The target is the tail tape measure protein of a Calditrichota bacterium, possibly a single domain of it.

Target sequence: MGTGMPDPKTIVDSVADGALEVAEAPARVAKNVADVCSIFASEVQGNMETVKGHLPDDPAVLPDVAVKAVGQTVHAGIGIFEGVGKGIMDTVAGVKNQIRRVTG

Starting binder: EEEEEEEEEEEEEEAEEEEEEIIWLIIFLVVLDAIKIVIKVGLHILVASGGPDVSAIQALANLEIAMDDLDIFILRYLREAIRRLRRRRRRR

Computed backbone of the complex, before any changes:
Amino acid sequence: MGTGMPDPKTIVDSVADGALEVAEAPARVAKNVADVCSIFASEVQGNMETVKGHLPDDPAVLPDVAVKAVGQTVHAGIGIFEGVGKGIMDTVAGVKNQIRRVTG
Amino acid sequence: EEEEEEEEEEEEEEAEEEEEEIIWLIIFLVVLDAIKIVIKVGLHILVASGGPDVSAIQALANLEIAMDDLDIFILRYLREAIRRLRRRRRRR
């Protein structure tokens, strides 16, 4: 303990916490993707209600909703990809933090 | 004679509007297919991740069912639009 070397308890705790960081990766991915999917589902449902509420009386609603839906769909696809990437990167950051806890 | 020509122009404009509506209905059906793909990808990832967010999984599953109902609604409306266009062409 007076040598600056990490204490064995700190090493064990860091290994355990690092393992927890990795084990939490699927949950991080799921949370990020769920947030994107929840927003997208709400947007799609709103678009469907708009179409149903205006047809057949106002067919001009079709181009407006179609253009909006394309943008929302592209954004959702990108958001899912980014949500997976963020979940992985947050896991890497958590593991790095546990490594630094032992090494420095 | 002038009245007849003007009536023909109005009938052609109405038919063109109906044709445009039919085109956009078809485009919208294609967009719905793209939406279904995104929903399936999202649902697959959520299930594969084993996450506890059951509400998002349920929302996507319910949305797939609602989208099937919307497909039927749009196809029915498309069929009616086509029938209206055929009646315009035959009467005129």

All structures and outcomes described here are computational predictions, and none has been confirmed by experiment.

## Variant 1

Ser49Ala and Ala66Glu alter the binder's first and second helices, where Ser49 rests on target Ala30 and Ala66 grazes target Met48. The pair is predicted to be advantageous and becomes the running best. Ala49 meets target Pro26 as well as Ala30, and Glu66 hydrogen-bonds to target Gln45, although binder Val38 leaves target Thr73. Either the better nonpolar match or the new bond could explain the gain.

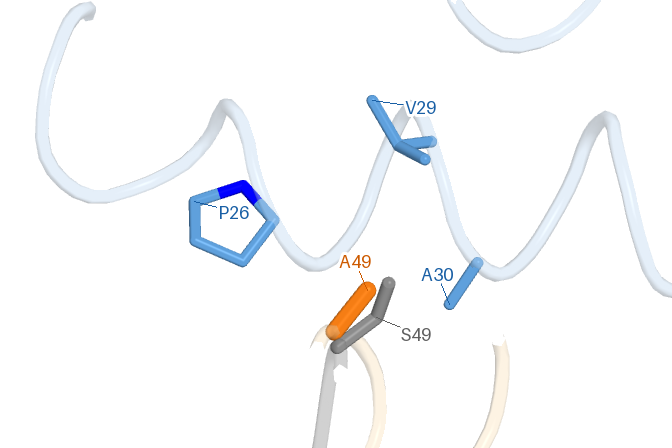
Ser49Ala beside target Pro26, Val29 and Ala30, with the old side chain gray, the new one orange and target residues blue. These views use one predicted model apiece and draw its polar contacts as dashes; some don't hold up in repeat predictions, and the text doesn't count them.

## Variant 2

Glu66Phe replaces the partner of target Gln45, while Met67Asn shortens a side chain lying against target Val44. Predicted affinity decreases, and both are discarded. The binder cannot be placed reliably, but losing a hydrogen bond and making a nonpolar contact polar are both plausible costs.

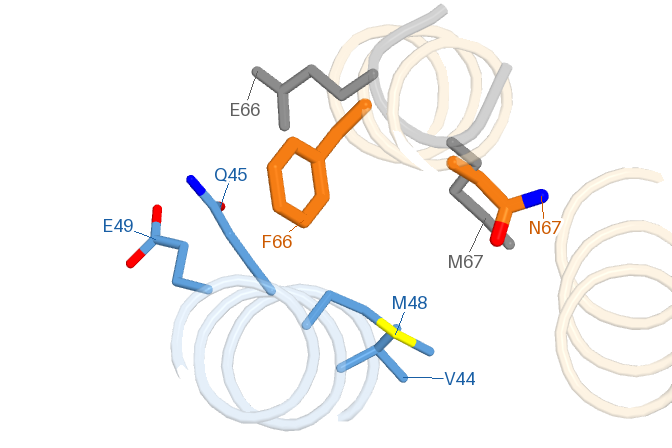
Glu66Phe and Met67Asn near target Val44, Gln45 and Met48.

## Variant 3

Leu46Tyr changes a first-helix residue nestled among target Ala30, Val33 and Ala34, and Met67Lys changes the neighbor of target Val44. The variant underperforms badly in silico and is dropped. Its binding geometry is uncertain; tyrosine may be too bulky for this patch, or lysine's charge may be poorly accommodated.

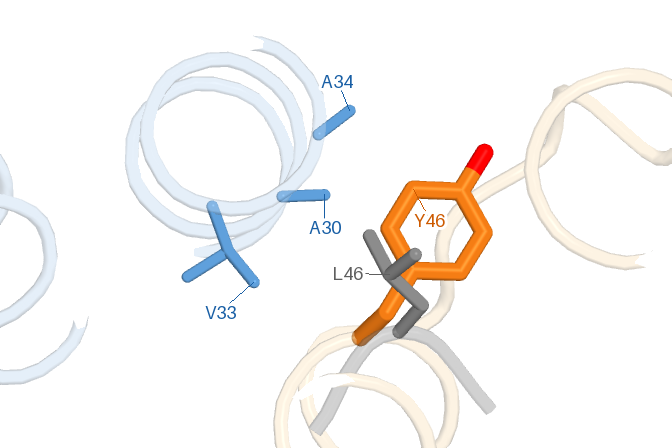
Leu46Tyr with target Ala30, Val33 and Ala34.

## Variant 4

Leu25Gln and Ile45Pro replace first-helix residues touching target Leu62 and Val33, respectively. They are predicted to be severely damaging, so the running best stands. No dependable complex emerges. Glutamine matches leucine poorly, and proline, which lacks a backbone amide hydrogen, could disrupt the helix.

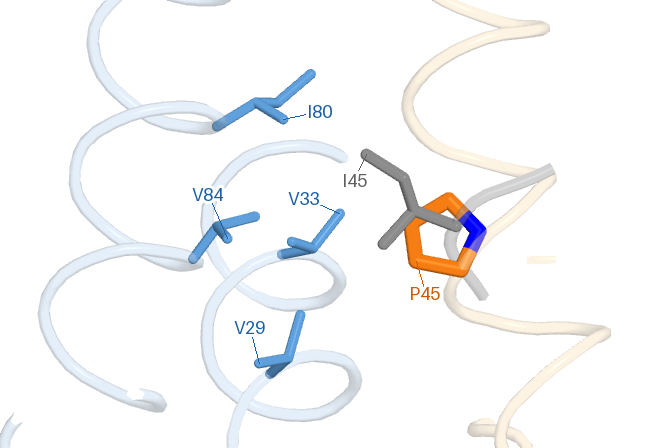
Ile45Pro near target Val29, Val33, Ile80 and Val84.

## Variant 5

In the second helix, Phe73Leu replaces a ring against target Lys52 and Leu55. Tyr77Phe removes the hydroxyl from a residue that contacts target Leu55 and hydrogen-bonds to its backbone. The pair is predicted to be tolerated, without a gain, and is not retained. Leu73 makes no persistent contact, Phe77 lies against target Leu55 and Pro56, and binder Trp24 picks up target Leu62. The lost interactions appear dispensable or are offset by the new ones.

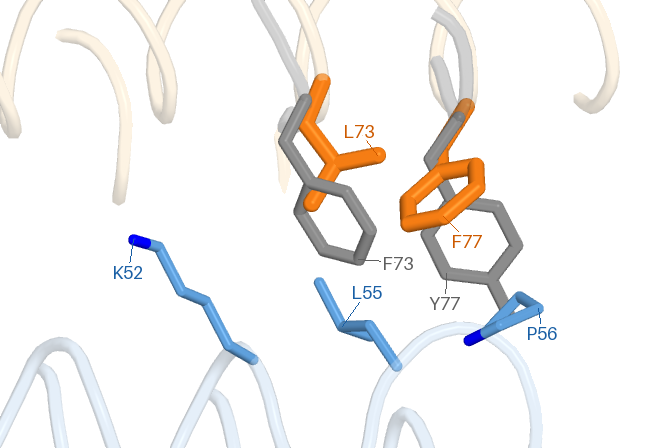
Phe73Leu and Tyr77Phe beside target Lys52, Leu55 and Pro56.

## Variant 6

This variant combines Gly42Met, Ile45Gln and Glu66Asp. Gly42 skims target Val33, Cys37 and Ile80, Ile45 leans on Val33, and Glu66 bonds to Gln45. Predicted affinity falls sharply, and all three are rejected. With the complex unresolved, crowding at position 42, polarity at 45 and shorter reach at 66 all remain possible causes.

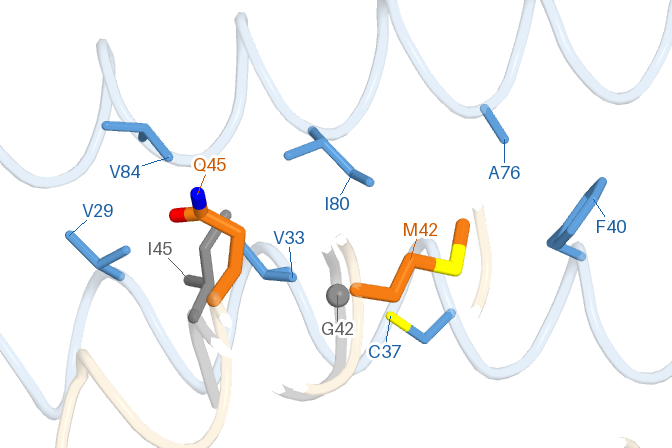
Gly42Met and Ile45Gln among target residues including Val33, Cys37 and Ile80.

## Variant 7

Trp24Leu shrinks a side chain covering target Pro63 and Ala66, while Val38Leu enlarges one against target Phe40. The variant greatly underperforms the running best in silico and is set aside. The model settles on no clear arrangement. Both positions remain hydrophobic, which suggests that size and shape matter for at least one.

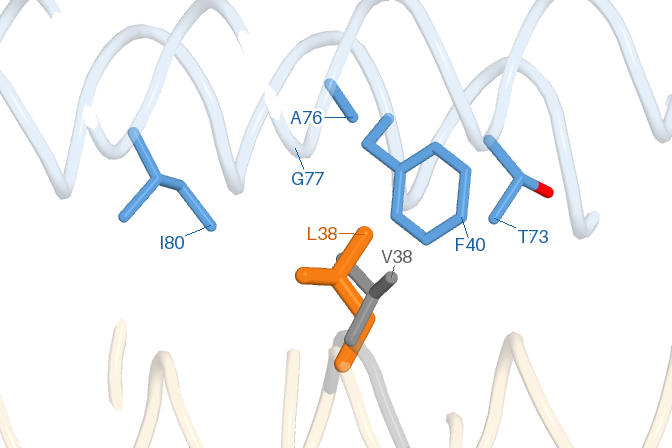
Val38Leu near target Phe40, Thr73 and Ile80.

## Variant 8

Val38Asp puts an acid where the binder meets target Phe40, and Leu63His alters its contact with target Ala41 and Val44. The prediction is strongly unfavorable, and neither is kept. The binder's position is too uncertain to assign contacts, though burying a carboxylate against phenylalanine would probably be costly.

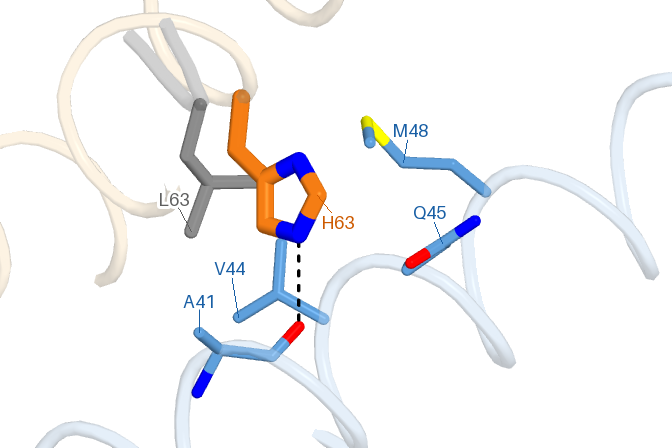
Leu63His with target Ala41, Val44, Gln45 and Met48.

## Variant 9

Leu60Gln and Glu66Ile change second-helix residues that contact target Cys37 and hydrogen-bond to target Gln45, respectively. Predicted affinity drops steeply, leaving the running best unchanged. No trustworthy structure results, but each substitution reverses the character of a contact, from nonpolar to polar at 60 and the opposite at 66.

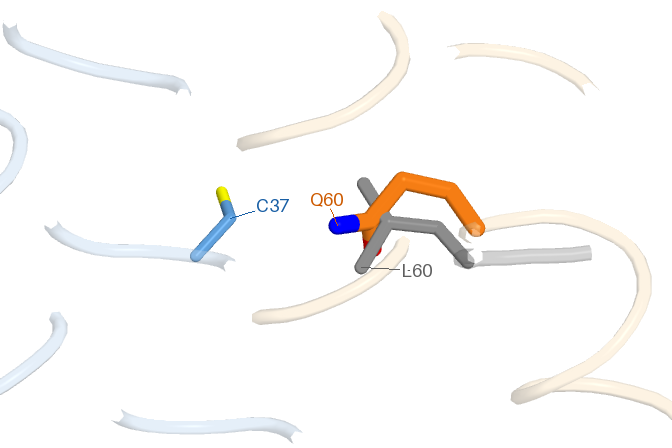
Leu60Gln beside target Cys37.

## Variant 10

Leu25Met, Val31Arg and Leu46Tyr all lie in the first helix. Leu25 touches target Leu62, Val31 meets Ala69 and Val70, and Leu46 sits against Ala30, Val33 and Ala34. The combination is predicted to be highly damaging and is abandoned. Docking is ambiguous. Tyr46 recurs from variant 3, making it suspect, but arginine against a nonpolar patch could equally be responsible.

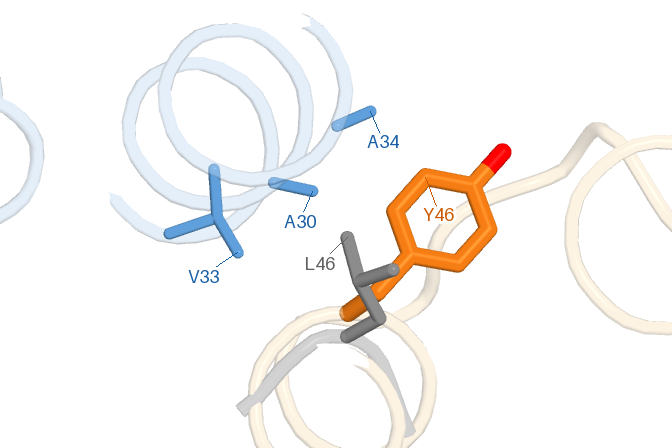
Leu46Tyr against target Ala30, Val33 and Ala34.

## Variant 11

Glu21Ile replaces a first-helix acid next to target Pro59, and Leu70Phe enlarges a second-helix residue against target Met48 and Lys52. Predicted affinity increases greatly, making this the running best. Ile21 offers Pro59 a nonpolar partner, while Phe70 keeps the leucine's contacts and reaches target Val51. Better hydrophobic packing probably explains the gain, though its division between the sites is unknown.

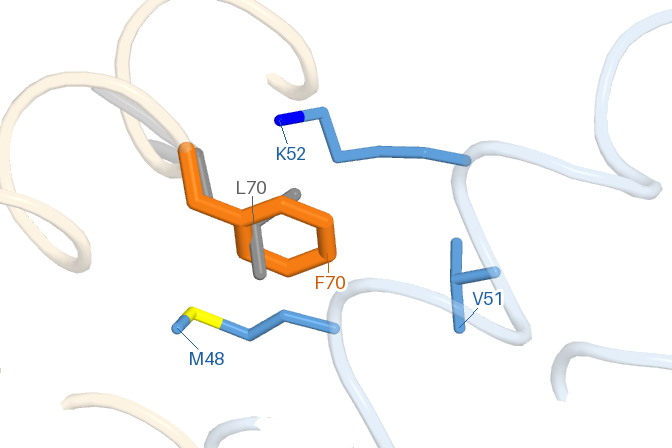
Leu70Phe with target Met48, Val51 and Lys52.

## Variant 12

The substitutions are Ile35Leu, Glu66Trp and Met67Val. In the running best, Ile35 contacts target Phe40, Val44 and Thr73, Glu66 bonds to Gln45, and Met67 touches Met48. The variant underperforms by a wide margin in silico and is discarded. Leu35 loses Thr73, Trp66 lies against Gln45 and Met48 without the bond, and Val67 only brushes Val44 and Met48. The added ring apparently cannot compensate for the looser fit.

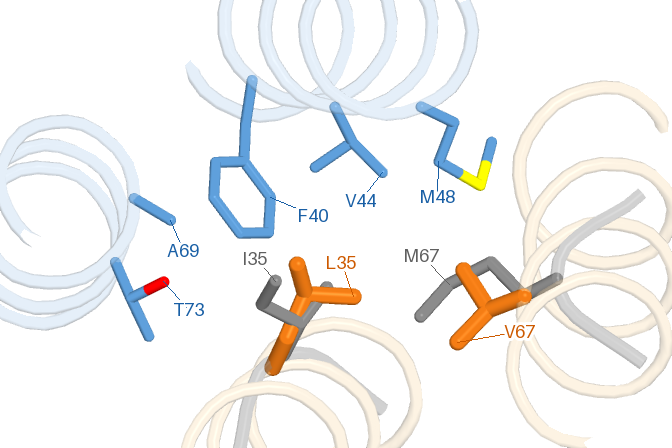
Ile35Leu and Met67Val near target Phe40, Val44, Met48 and Thr73.

## Variant 13

Phe70Ala removes the ring against target Met48, Val51 and Lys52. Tyr77Arg replaces a residue contacting target Leu55 and Pro56 and bonded to the Leu55 backbone. The pair is predicted to be damaging and is not adopted. Ala70 retains only Met48, and Arg77 only Pro56. Binder Phe28 gains target Met48, but Ile35 and Met67 lose Thr73 and Met48, respectively. Together with variant 11, this suggests that bulk at position 70 is useful.

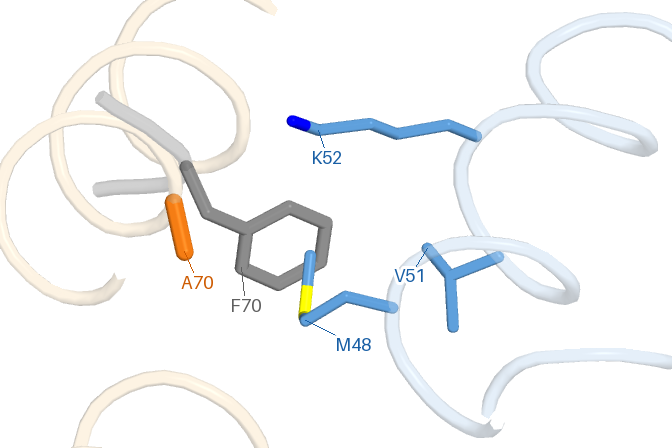
Phe70Ala with target Met48, Val51 and Lys52.

## Variant 14

Gly42Asp adds a side chain where the binder skims target Val33, Cys37 and Ile80, and Met67Leu changes its contact with target Met48. A large decrease in predicted affinity rules the pair out. Asp42 presses against Cys37 and Ile80, and Leu67 touches Val44 and Met48, while binder Ile35 and Leu46 lose target Thr73 and Val33, respectively. As in variant 6, a side chain at 42 may crowd the interface, here also introducing charge.

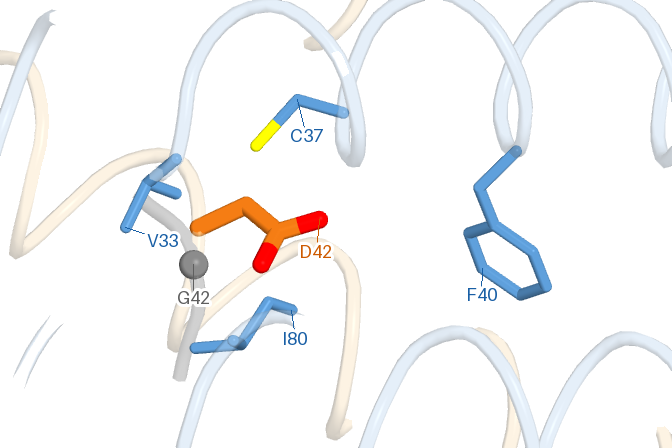
Gly42Asp among target Val33, Cys37, Phe40 and Ile80.

## Variant 15

Leu46Ile reshapes the residue against target Ala30, Val33 and Ala34, while Leu63Arg places a base by target Ala41 and Val44. Predicted affinity is essentially unchanged, and the running best stays. Ile46 trades Ala30 for Cys37, and Arg63 adds target Gln45, which loses its bond to binder Glu66. Position 63 seems able to accept a long, charged side chain, and that bond may not be essential.

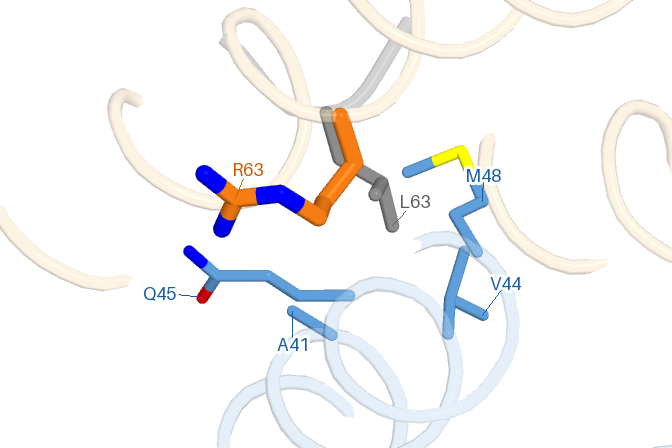
Leu63Arg beside target Ala41, Val44, Gln45 and Met48.

## Variant 16

Asp53Glu lengthens a loop residue touching target Ala34. It accompanies Leu63Glu, by target Ala41 and Val44, and Tyr77His, by target Leu55 and Pro56, where tyrosine bonds to the Leu55 backbone. The variant outperforms the running best in silico and replaces it. Glu53 extends to target Ala30 and Lys31, possibly benefiting from the lysine's opposite charge. Glu63 exchanges Val44 for Gln45, and His77 keeps both neighbors without the bond. Binder Val38 and Leu46 also gain target Thr73 and Cys37, respectively. No single substitution can be credited.

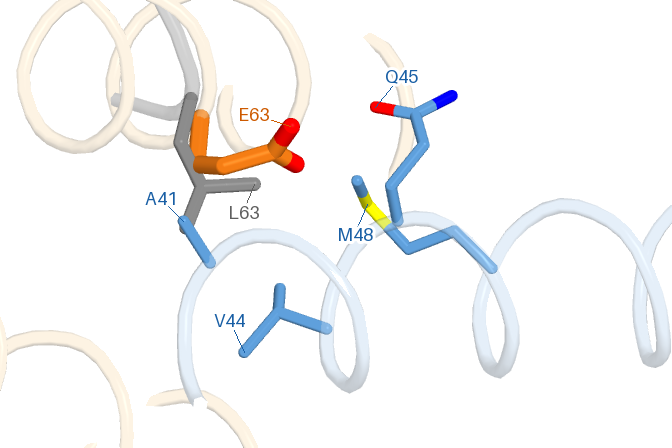
Leu63Glu beside target Ala41, Val44, Gln45 and Met48.

## The resulting design

Variant 16 is the best overall, carrying Glu21Ile, Ser49Ala, Asp53Glu, Leu63Glu, Ala66Glu, Leu70Phe and Tyr77His. Its interface is modelled with confidence, and it far outperforms the starting binder in silico.

Final binder: EEEEEEEEEEEEEEAEEEEEIIIWLIIFLVVLDAIKIVIKVGLHILVAAGGPEVSAIQALANEEIEMDDFDIFILRHLREAIRRLRRRRRRR

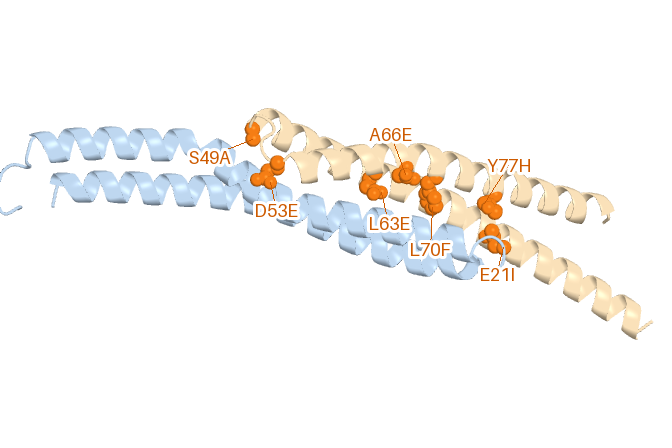
The final complex, with the target pale blue, the binder pale orange and side chains that differ from the start shown as orange spheres.

## What the predictions favor

The predictions favor two helices presenting closely fitted hydrophobic side chains, although substitutions were always combined and individual preferences remain inferences. On the binder's first helix, Ile21, Trp24, Leu25, Phe28 and Val31 cover the target from Pro59 to Val70, with Phe28 also reaching Val51. Binder Ile35, Val38 and Ile39 gather around target Phe40, while Ile45, Leu46 and Ala49 follow the helix from Pro26 to Cys37. On the second helix, Leu60 meets target Cys37, Met67 spans Val44 and Met48, and a large aromatic at 70 suits Met48, Val51 and Lys52.

Polar residues are accommodated at binder positions 53, 63, 66 and 77. Glutamate suits the first three, although the Glu66 bond to target Gln45 is absent from the final model, and position 77 accepts several rings. The predictions argue for keeping glycine at 42 and an aliphatic residue at 46, and against proline at 45, shrinking positions 24 or 70, or placing polar groups at 25, 31, 38, 45, 60 or 67.